# Mutating a minibinder against an IclR family regulator domain

The starting design was a 71-residue minibinder, modelled against an IclR family transcriptional regulator domain-containing protein from Mycobacteriales.

Target sequence: MPAHATGVGKALLAGSSDDVLAAVIATGLPRVGPRTITTPGPLVRQLKRISASGIAYEHEESAPGVACVASAIRVDGGPPVAAVSASGWIGKVDIRRVGPAVHTTALSIARALPSKSQ

Starting binder sequence: LFRGLRRERGFDGLPYYVVSVDDPPSDYRVTAVIREDAEPPVLEAAERIVREGLLPTLRREGAAQRRRAAA

Structure prediction before any mutation:
Amino acid sequence: MPAHATGVGKALLAGSSDDVLAAVIATGLPRVGPRTITTPGPLVRQLKRISASGIAYEHEESAPGVACVASAIRVDGGPPVAAVSASGWIGKVDIRRVGPAVHTTALSIARALPSKSQ
Amino acid sequence: LFRGLRRERGFDGLPYYVVSVDDPPSDYRVTAVIREDAEPPVLEAAERIVREGLLPTLRREGAAQRRRAAA
Repeated sequence: MPAHATGVGKALLAGSSDDVLAAVIATGLPRVGPRTITTPGPLVRQLKRISASGIAYEHEESAPGVACVASAIRVDGGPPVAAVSASGWIGKVDIRRVGPAVHTTALSIARALPSKSQ
Repeated sequence: LFRGLRRERGFDGLPYYVVSVDDPPSDYRVTAVIREDAEPPVLEAAERIVREGLLPTLRREGAAQRRRAAA
């Protein structure tokens, strides 16, 4: 799974440590779709937006004609334990309209998890 | 609801389960990636919440979008 090129991957990566991000960048950010982010600067900027919003959007980055929206599931500010996504063909789906629903789903799952707090 | 419980190594070196909704009700494909050490509680919650919340929403949005495209 090419983390930098998928909605799920970017959602997880946005909540991951700097060491994990550096390791992903060290792979060279290979192009796997027509809109893959292949340079560190733009990737880091998008990950910061994803961290703030909780929603990762992907448009033809993993494959031609595919769009995806994903949101990571986090417990108490820790690294993500999961991510949920919705994807489909461009022109058949509208990921911007459903993105908030995906985000709400991720938050609801997180709230339903047993807390590890003392 | 979810099928294809496959274990994959994530970019962070940890094992994950990758699952997808078997019979999506719309043009949307729904996938979840779950860390193996979180699997039982996360999968249980995801199945319930995706079935009860997300899938009905995607069904409604898909239908609305088809109506707009046909107009």

Every structure and binding outcome here was predicted by computation, and none came from an assay.

The binder's third strand ran alongside a target strand, with the backbones of binder R29, T31, V33 and R35 hydrogen-bonded to target S87, S85, A83 and V81, respectively. Its helix laid V42, A46, I49, L54 and L58 along the target surface from V98 to L113. Binder Y28 lay against target V93 and V98, while a binder loop placed F11 on a separate hydrophobic patch.

## 1. A45L

Binder A45, in the helix, only grazed target I109, A112 and L113. Variant A45L had a predicted affinity similar to that of the starting design. The leucine reached target A112 and L113, and binder D12 gained a backbone hydrogen bond to target M1, but binder I49 lost contact with target T105. These changes may have cancelled, and alanine stayed.

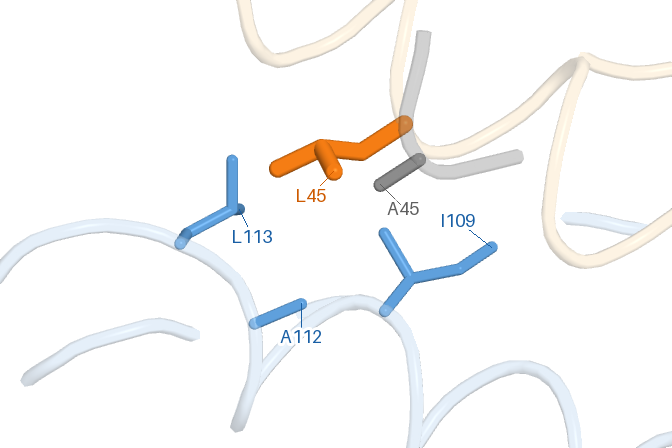
A45L beside target I109, A112 and L113, with the old side chain in gray, the new one in orange and target residues in blue. Throughout, dashed lines are the polar contacts of just the one model drawn; the description keeps to bonds found in a majority of the models.

## 2. R29S

Binder R29, in the third strand, paired with target S87 through its backbone. Given R29S, binding was expected to be essentially unaltered. Serine made the same hydrogen bond, which suggested that the long arginine side chain added little. The mutation was not kept.

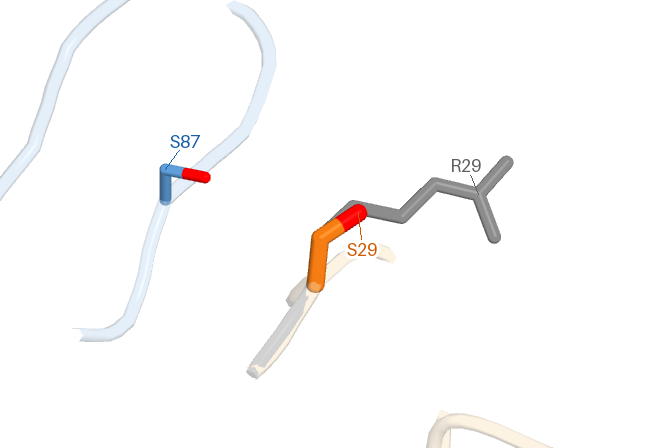
R29S next to target S87.

## 3. E61Q

In the binder helix, E61 leaned on target R97 and V98, forming a salt bridge with R97 while lying near the like charge of target D94. Computed affinity after E61Q was about unchanged. Glutamine kept the packing and hydrogen-bonded to R97, so losing the salt bridge may have been balanced by that bond and by relief from repulsion. Glutamate remained.

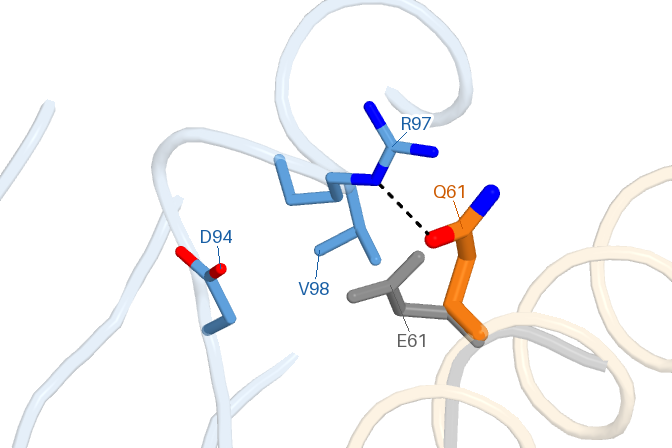
E61Q among target D94, R97 and V98.

## 4. A69L

Binder A69, near the end of the helix, had no lasting contact with the target. Versus the best design so far, A69L was predicted to bind better. Leucine rested against target K92. A lysine offers several methylene groups beneath its charged tip, and the longer hydrophobic side chain probably reached them where alanine could not. Although binder Q65 lost its packing with target V93, A69L was carried forward.

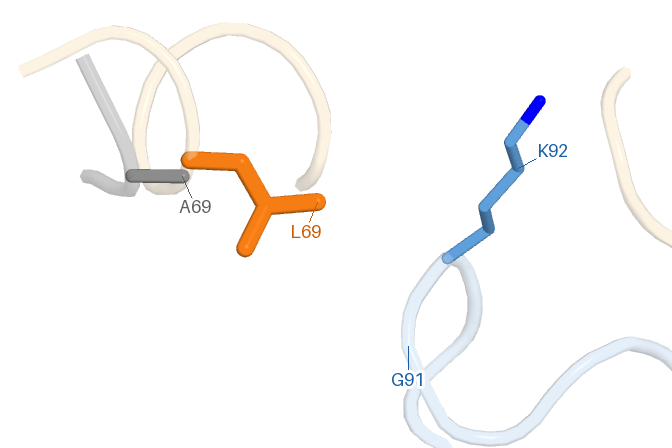
A69L with target G91 and K92.

## 5. E8I

Binder E8, in the first strand, made no consistent contact with the target. In terms of predicted binding, the E8I variant was improved. Isoleucine met target M1, a plausible hydrophobic partner. Elsewhere, binder Y28 gained contacts with target A86 and S87, and binder R35 hydrogen-bonded to the backbone of target P80, while binder T31 lost a hydrogen bond to target S85 but kept its strand pairing. The benefit may therefore have been partly indirect. E8I was carried forward with A69L.

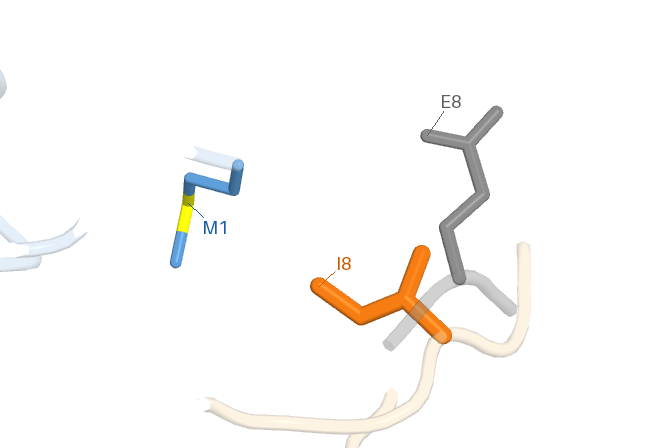
E8I alongside target M1.

## 6. E61Q

In the design carrying E8I+A69L, binder E61 still touched target R97 and V98, though without the earlier salt bridge. With E61Q in this background, the binder was predicted to be about as strong as the best design so far. Glutamine kept only the V98 contact, while binder Q65 regained target V93. The charge at position 61 again seemed dispensable, and the mutation was left out.

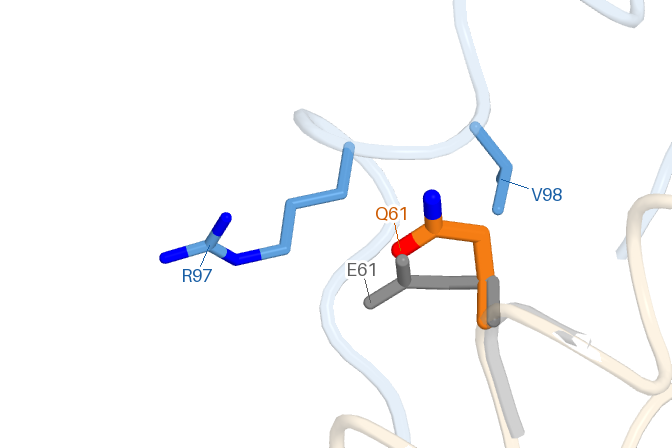
E61Q shown with target R97 and V98.

## 7. Y28E

Binder Y28, in the third strand, nestled among target A86, S87, V93 and V98 and hydrogen-bonded to the backbone of target D94. Variant Y28E had a far lower predicted affinity than the best design so far. Glutamate retained only the V93 contact. Binder I8, R35 and L69 also lost their respective contacts with target M1, P80 and K92, although binder A45 gained target I109.

The likely cause was the exchange of a broad aromatic ring and its hydroxyl for a charge in a largely nonpolar site, where shedding water would be costly. Tyrosine was retained.

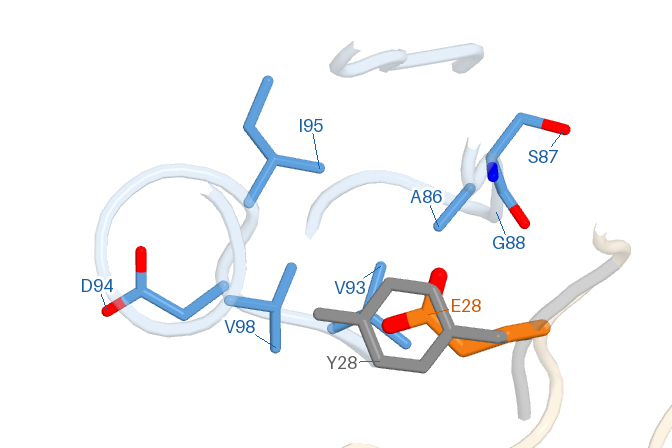
Y28E amid target A86, S87, V93, D94 and V98.

## 8. Q65F

Binder Q65, in the helix, lightly brushed the target loop at K92, V93 and D94. Given Q65F, the model expected much the same binding. The ring spread across target G91, K92, V93 and D94, but binder L69 lost its hold on K92. The variant seemed to trade one way of covering this loop for another, and it was not adopted.

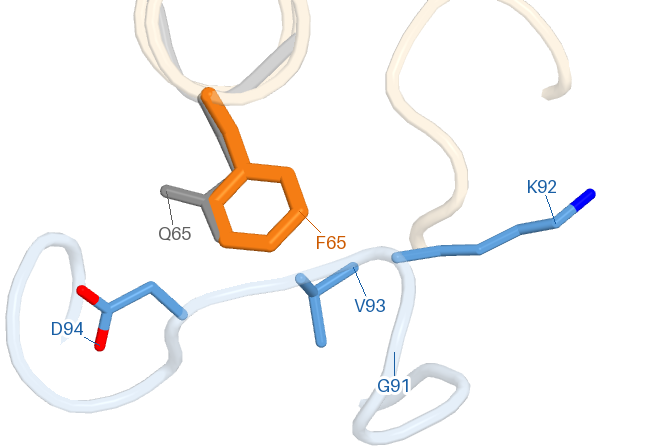
Q65F beside target G91, K92, V93 and D94.

## 9. L69F

Binder L69 lay against target K92. Predicted affinity after L69F was reduced. Phenylalanine found no stable contact, and binder R68 came away from target R97, although binder Q65 gained a hydrogen bond to the backbone of K92. Hydrophobicity alone appeared insufficient here, perhaps because the rigid ring fitted the loop less well. Leucine stayed.

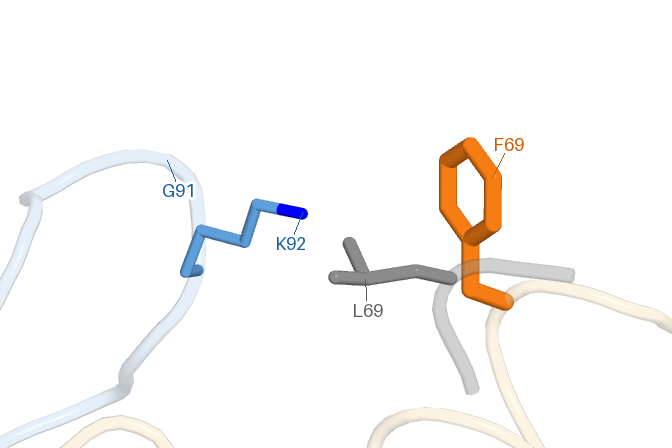
L69F with target G91 and K92.

## 10. E61K

Binder E61 contacted target R97 and V98, and E61K reversed its charge. Versus the best design so far, the variant bound about equally well in the prediction. Lysine touched V98 but no longer R97. With acidic, neutral and basic residues all faring alike, electrostatics at this position probably mattered little. The mutation was set aside.

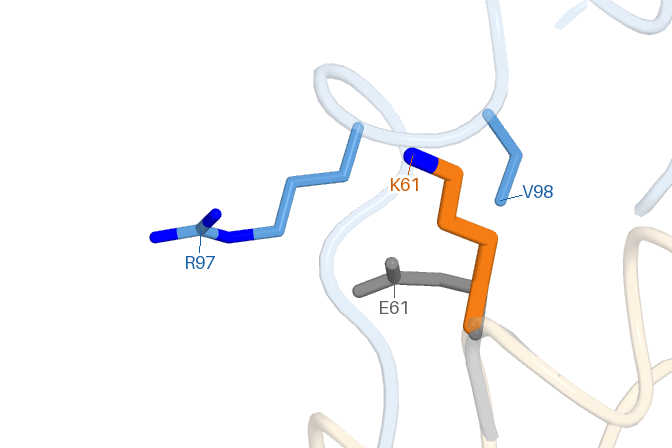
E61K near target R97 and V98.

## 11. F11A

Binder F11 extended from a loop to target A3, L12, L13, V20 and V24. As far as modelled binding went, the F11A variant was improved. Alanine only skimmed A3, V20 and V24, and no new contacts appeared elsewhere, so the contacts did not explain the gain. Accommodating the ring might have strained the loop, but that was conjecture. F11A joined E8I+A69L in the best design so far.

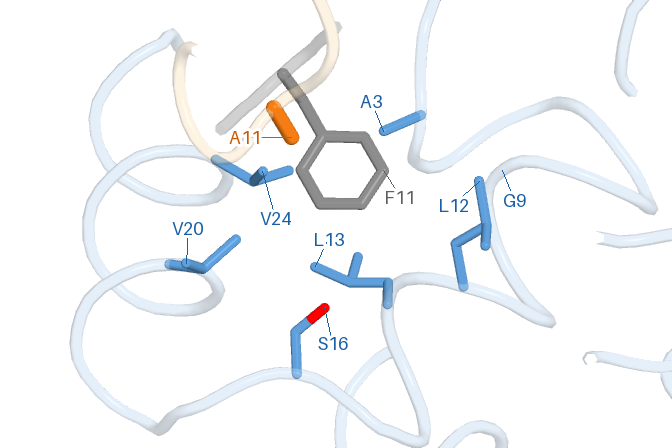
F11A with target A3, L12, L13, V20 and V24.

## 12. Q65I

Binder Q65 still made only glancing contact with target K92, V93 and D94. Carrying Q65I, the binder was predicted to be weaker than the best design so far. Isoleucine touched V93, but binder R68 and L69 lost their packing with target R97 and K92, respectively. Phenylalanine had also cost the L69 contact while covering more of the loop. Isoleucine probably gave less in return, and its β-branched shape may have suited the helix poorly. Glutamine was kept.

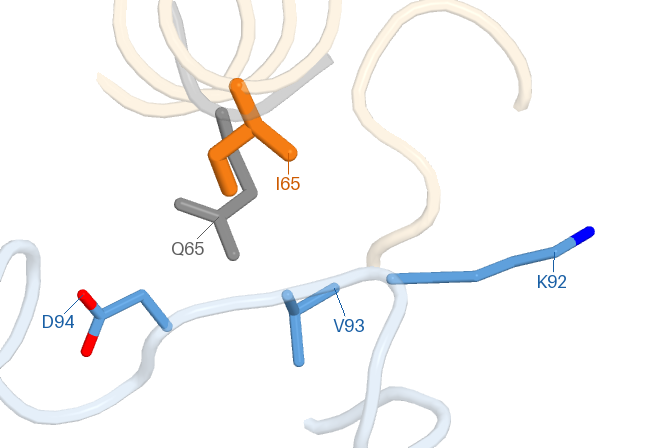
Q65I next to target K92, V93 and D94.

## 13. E52D

Binder E52 sat in the helix without a regular partner on the target. Variant E52D had a computed affinity similar to that of the best design so far. Aspartate also stayed clear of the target, so shortening the side chain while keeping its charge presumably left the interface alone. It was not carried forward.

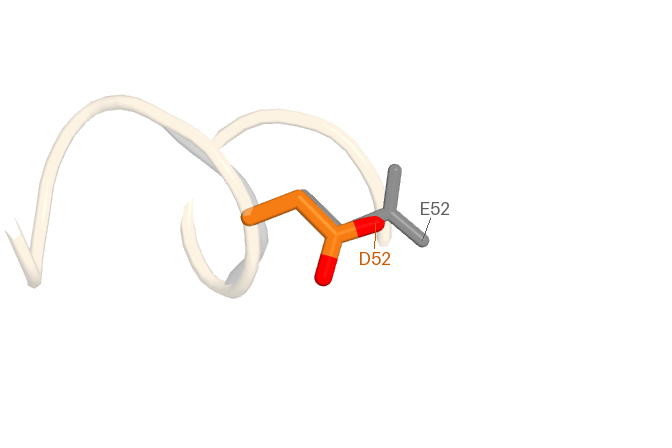
E52D, with no target residue near enough to be drawn.

## 14. P41E

Binder P41, early in the helix, lay just within reach of target L113 and P114. Given P41E, binding was expected to remain about the same. Glutamate settled against P114, but this contact at the rim of the interface was apparently worth little. Proline remained.

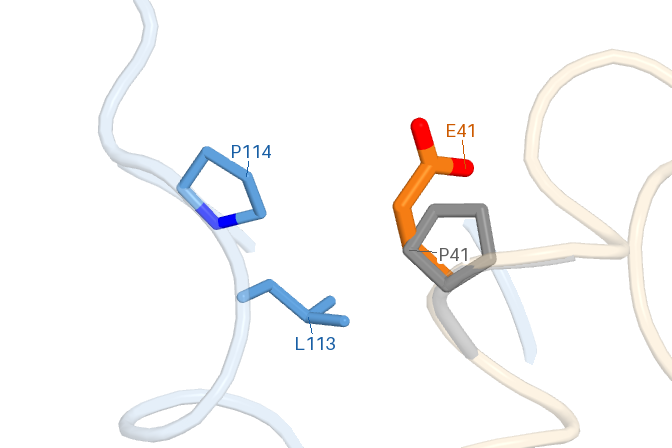
P41E beside target L113 and P114.

## 15. T31N

Binder T31 paired with the backbone of target S85. Modelled affinity after T31N was essentially unchanged. Asparagine preserved the pairing and added a hydrogen bond to S85, while binder I8 lost target M1. The new bond may have offset that loss, or simply replaced a bond to water. Threonine stayed.

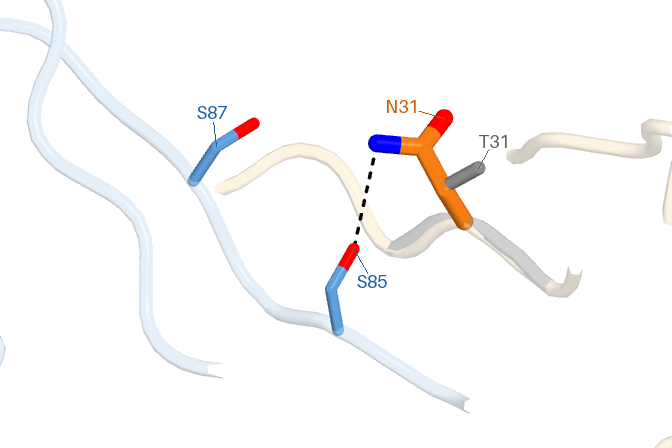
T31N with target S85 and S87.

## 16. L54F

Binder L54 rested on the target helix at A101, V102 and T105. Versus the best design so far, L54F was predicted to bind about equally well. Phenylalanine kept those contacts and also reached target A86. The site appeared to have room for a larger hydrophobic group without rewarding it, and leucine was retained.

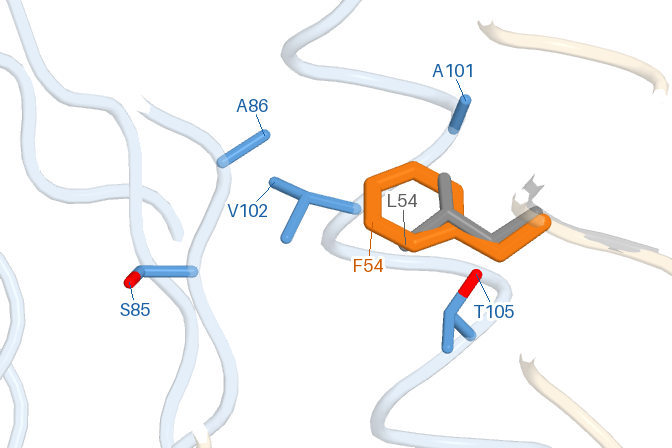
L54F among target A86, A101, V102 and T105.

## 17. R29T

Binder R29 still met target S87 backbone to backbone. In predicted binding, the R29T variant was about unchanged. Threonine maintained the hydrogen bond, as serine had, supporting the idea that the main chain did the work at this position. Arginine stayed in place.

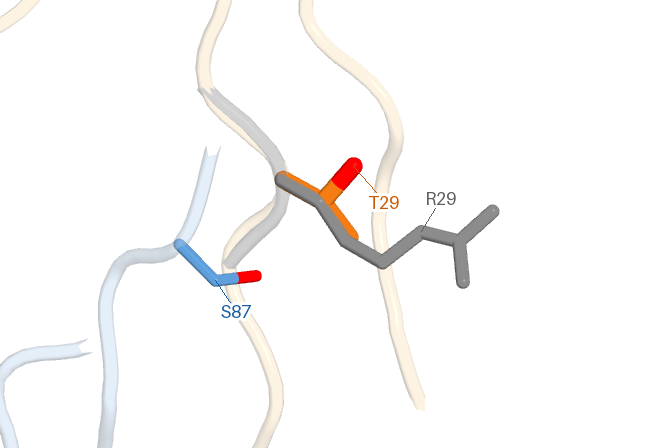
R29T alongside target S87.

## 18. A32F

Binder A32, in the third strand, made only faint contact with target A83 and V84. Carrying A32F, the binder was expected to be no different in strength from the best design so far. The ring lay against target A82, presumably burying too little extra surface to matter. The mutation was not taken up.

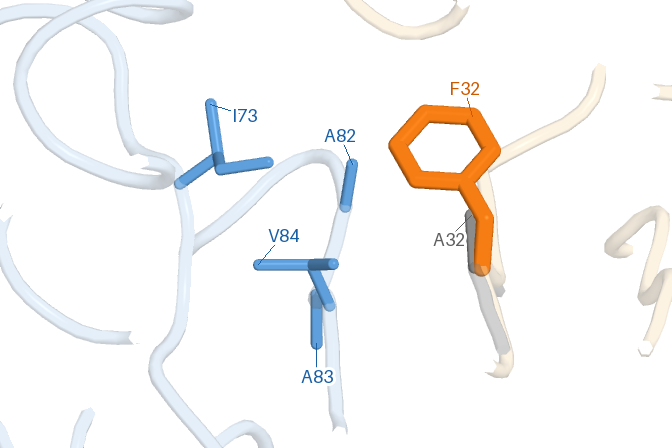
A32F near target I73, A82, A83 and V84.

## 19. L69T

Binder L69 leaned on target K92, as before. Variant L69T had a lower predicted affinity than the best design so far. Threonine made no persistent target contact, and binder Y28 lost target A86 and S87. Like the original alanine, threonine was probably too short to reach the lysine, and it is also less favorable in a helix. Leucine was kept.

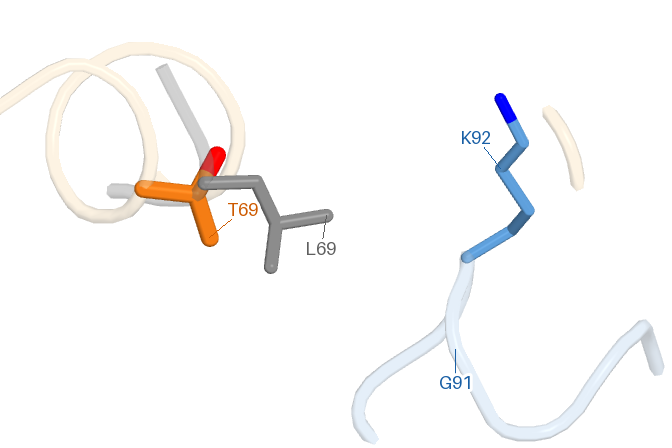
L69T with target G91 and K92.

## The best design and what the target wants

The best design overall carried E8I+F11A+A69L. It was predicted to bind far better than the starting design, and its interface was modelled with confidence.

Final binder sequence: LFRGLRRIRGADGLPYYVVSVDDPPSDYRVTAVIREDAEPPVLEAAERIVREGLLPTLRREGAAQRRRLAA

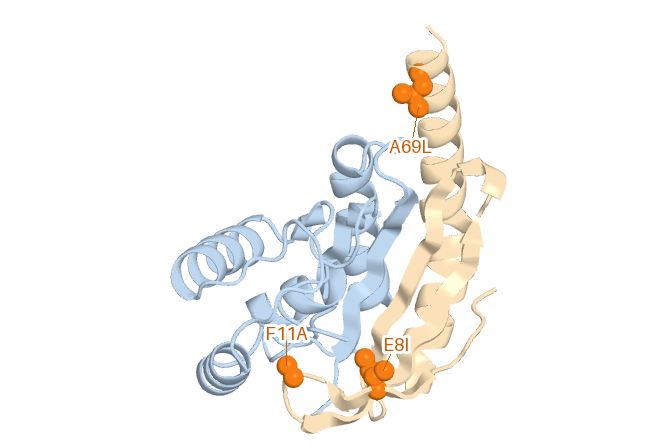
The whole final complex, with the target in pale blue, the binder in pale orange and the side chains that differ from the start as orange spheres.

The predictions favored a binder that paired its strand, from R29 to R35, with target V81 to S87 and laid a hydrophobic helix face along target V98 to L113. On that face, binder position 54 accepted leucine or phenylalanine. Binder V42, A46, I49 and L58 were never varied, so their importance rested on contacts alone. The clearest side-chain anchor was binder Y28, which combined aromatic packing with a hydrogen bond to the backbone of target D94.

Around this core, the predictions preferred isoleucine at binder position 8 against target M1, leucine at 69 against target K92, and a small alanine over phenylalanine at 11. They were indifferent to the mutations tried at binder positions 29, 31, 32, 41, 45, 52 and 61, several of which added contacts. They argued against glutamate at 28, isoleucine at 65, and alanine, threonine or phenylalanine at 69, all of which left the end of the binder helix without its packing against target K92.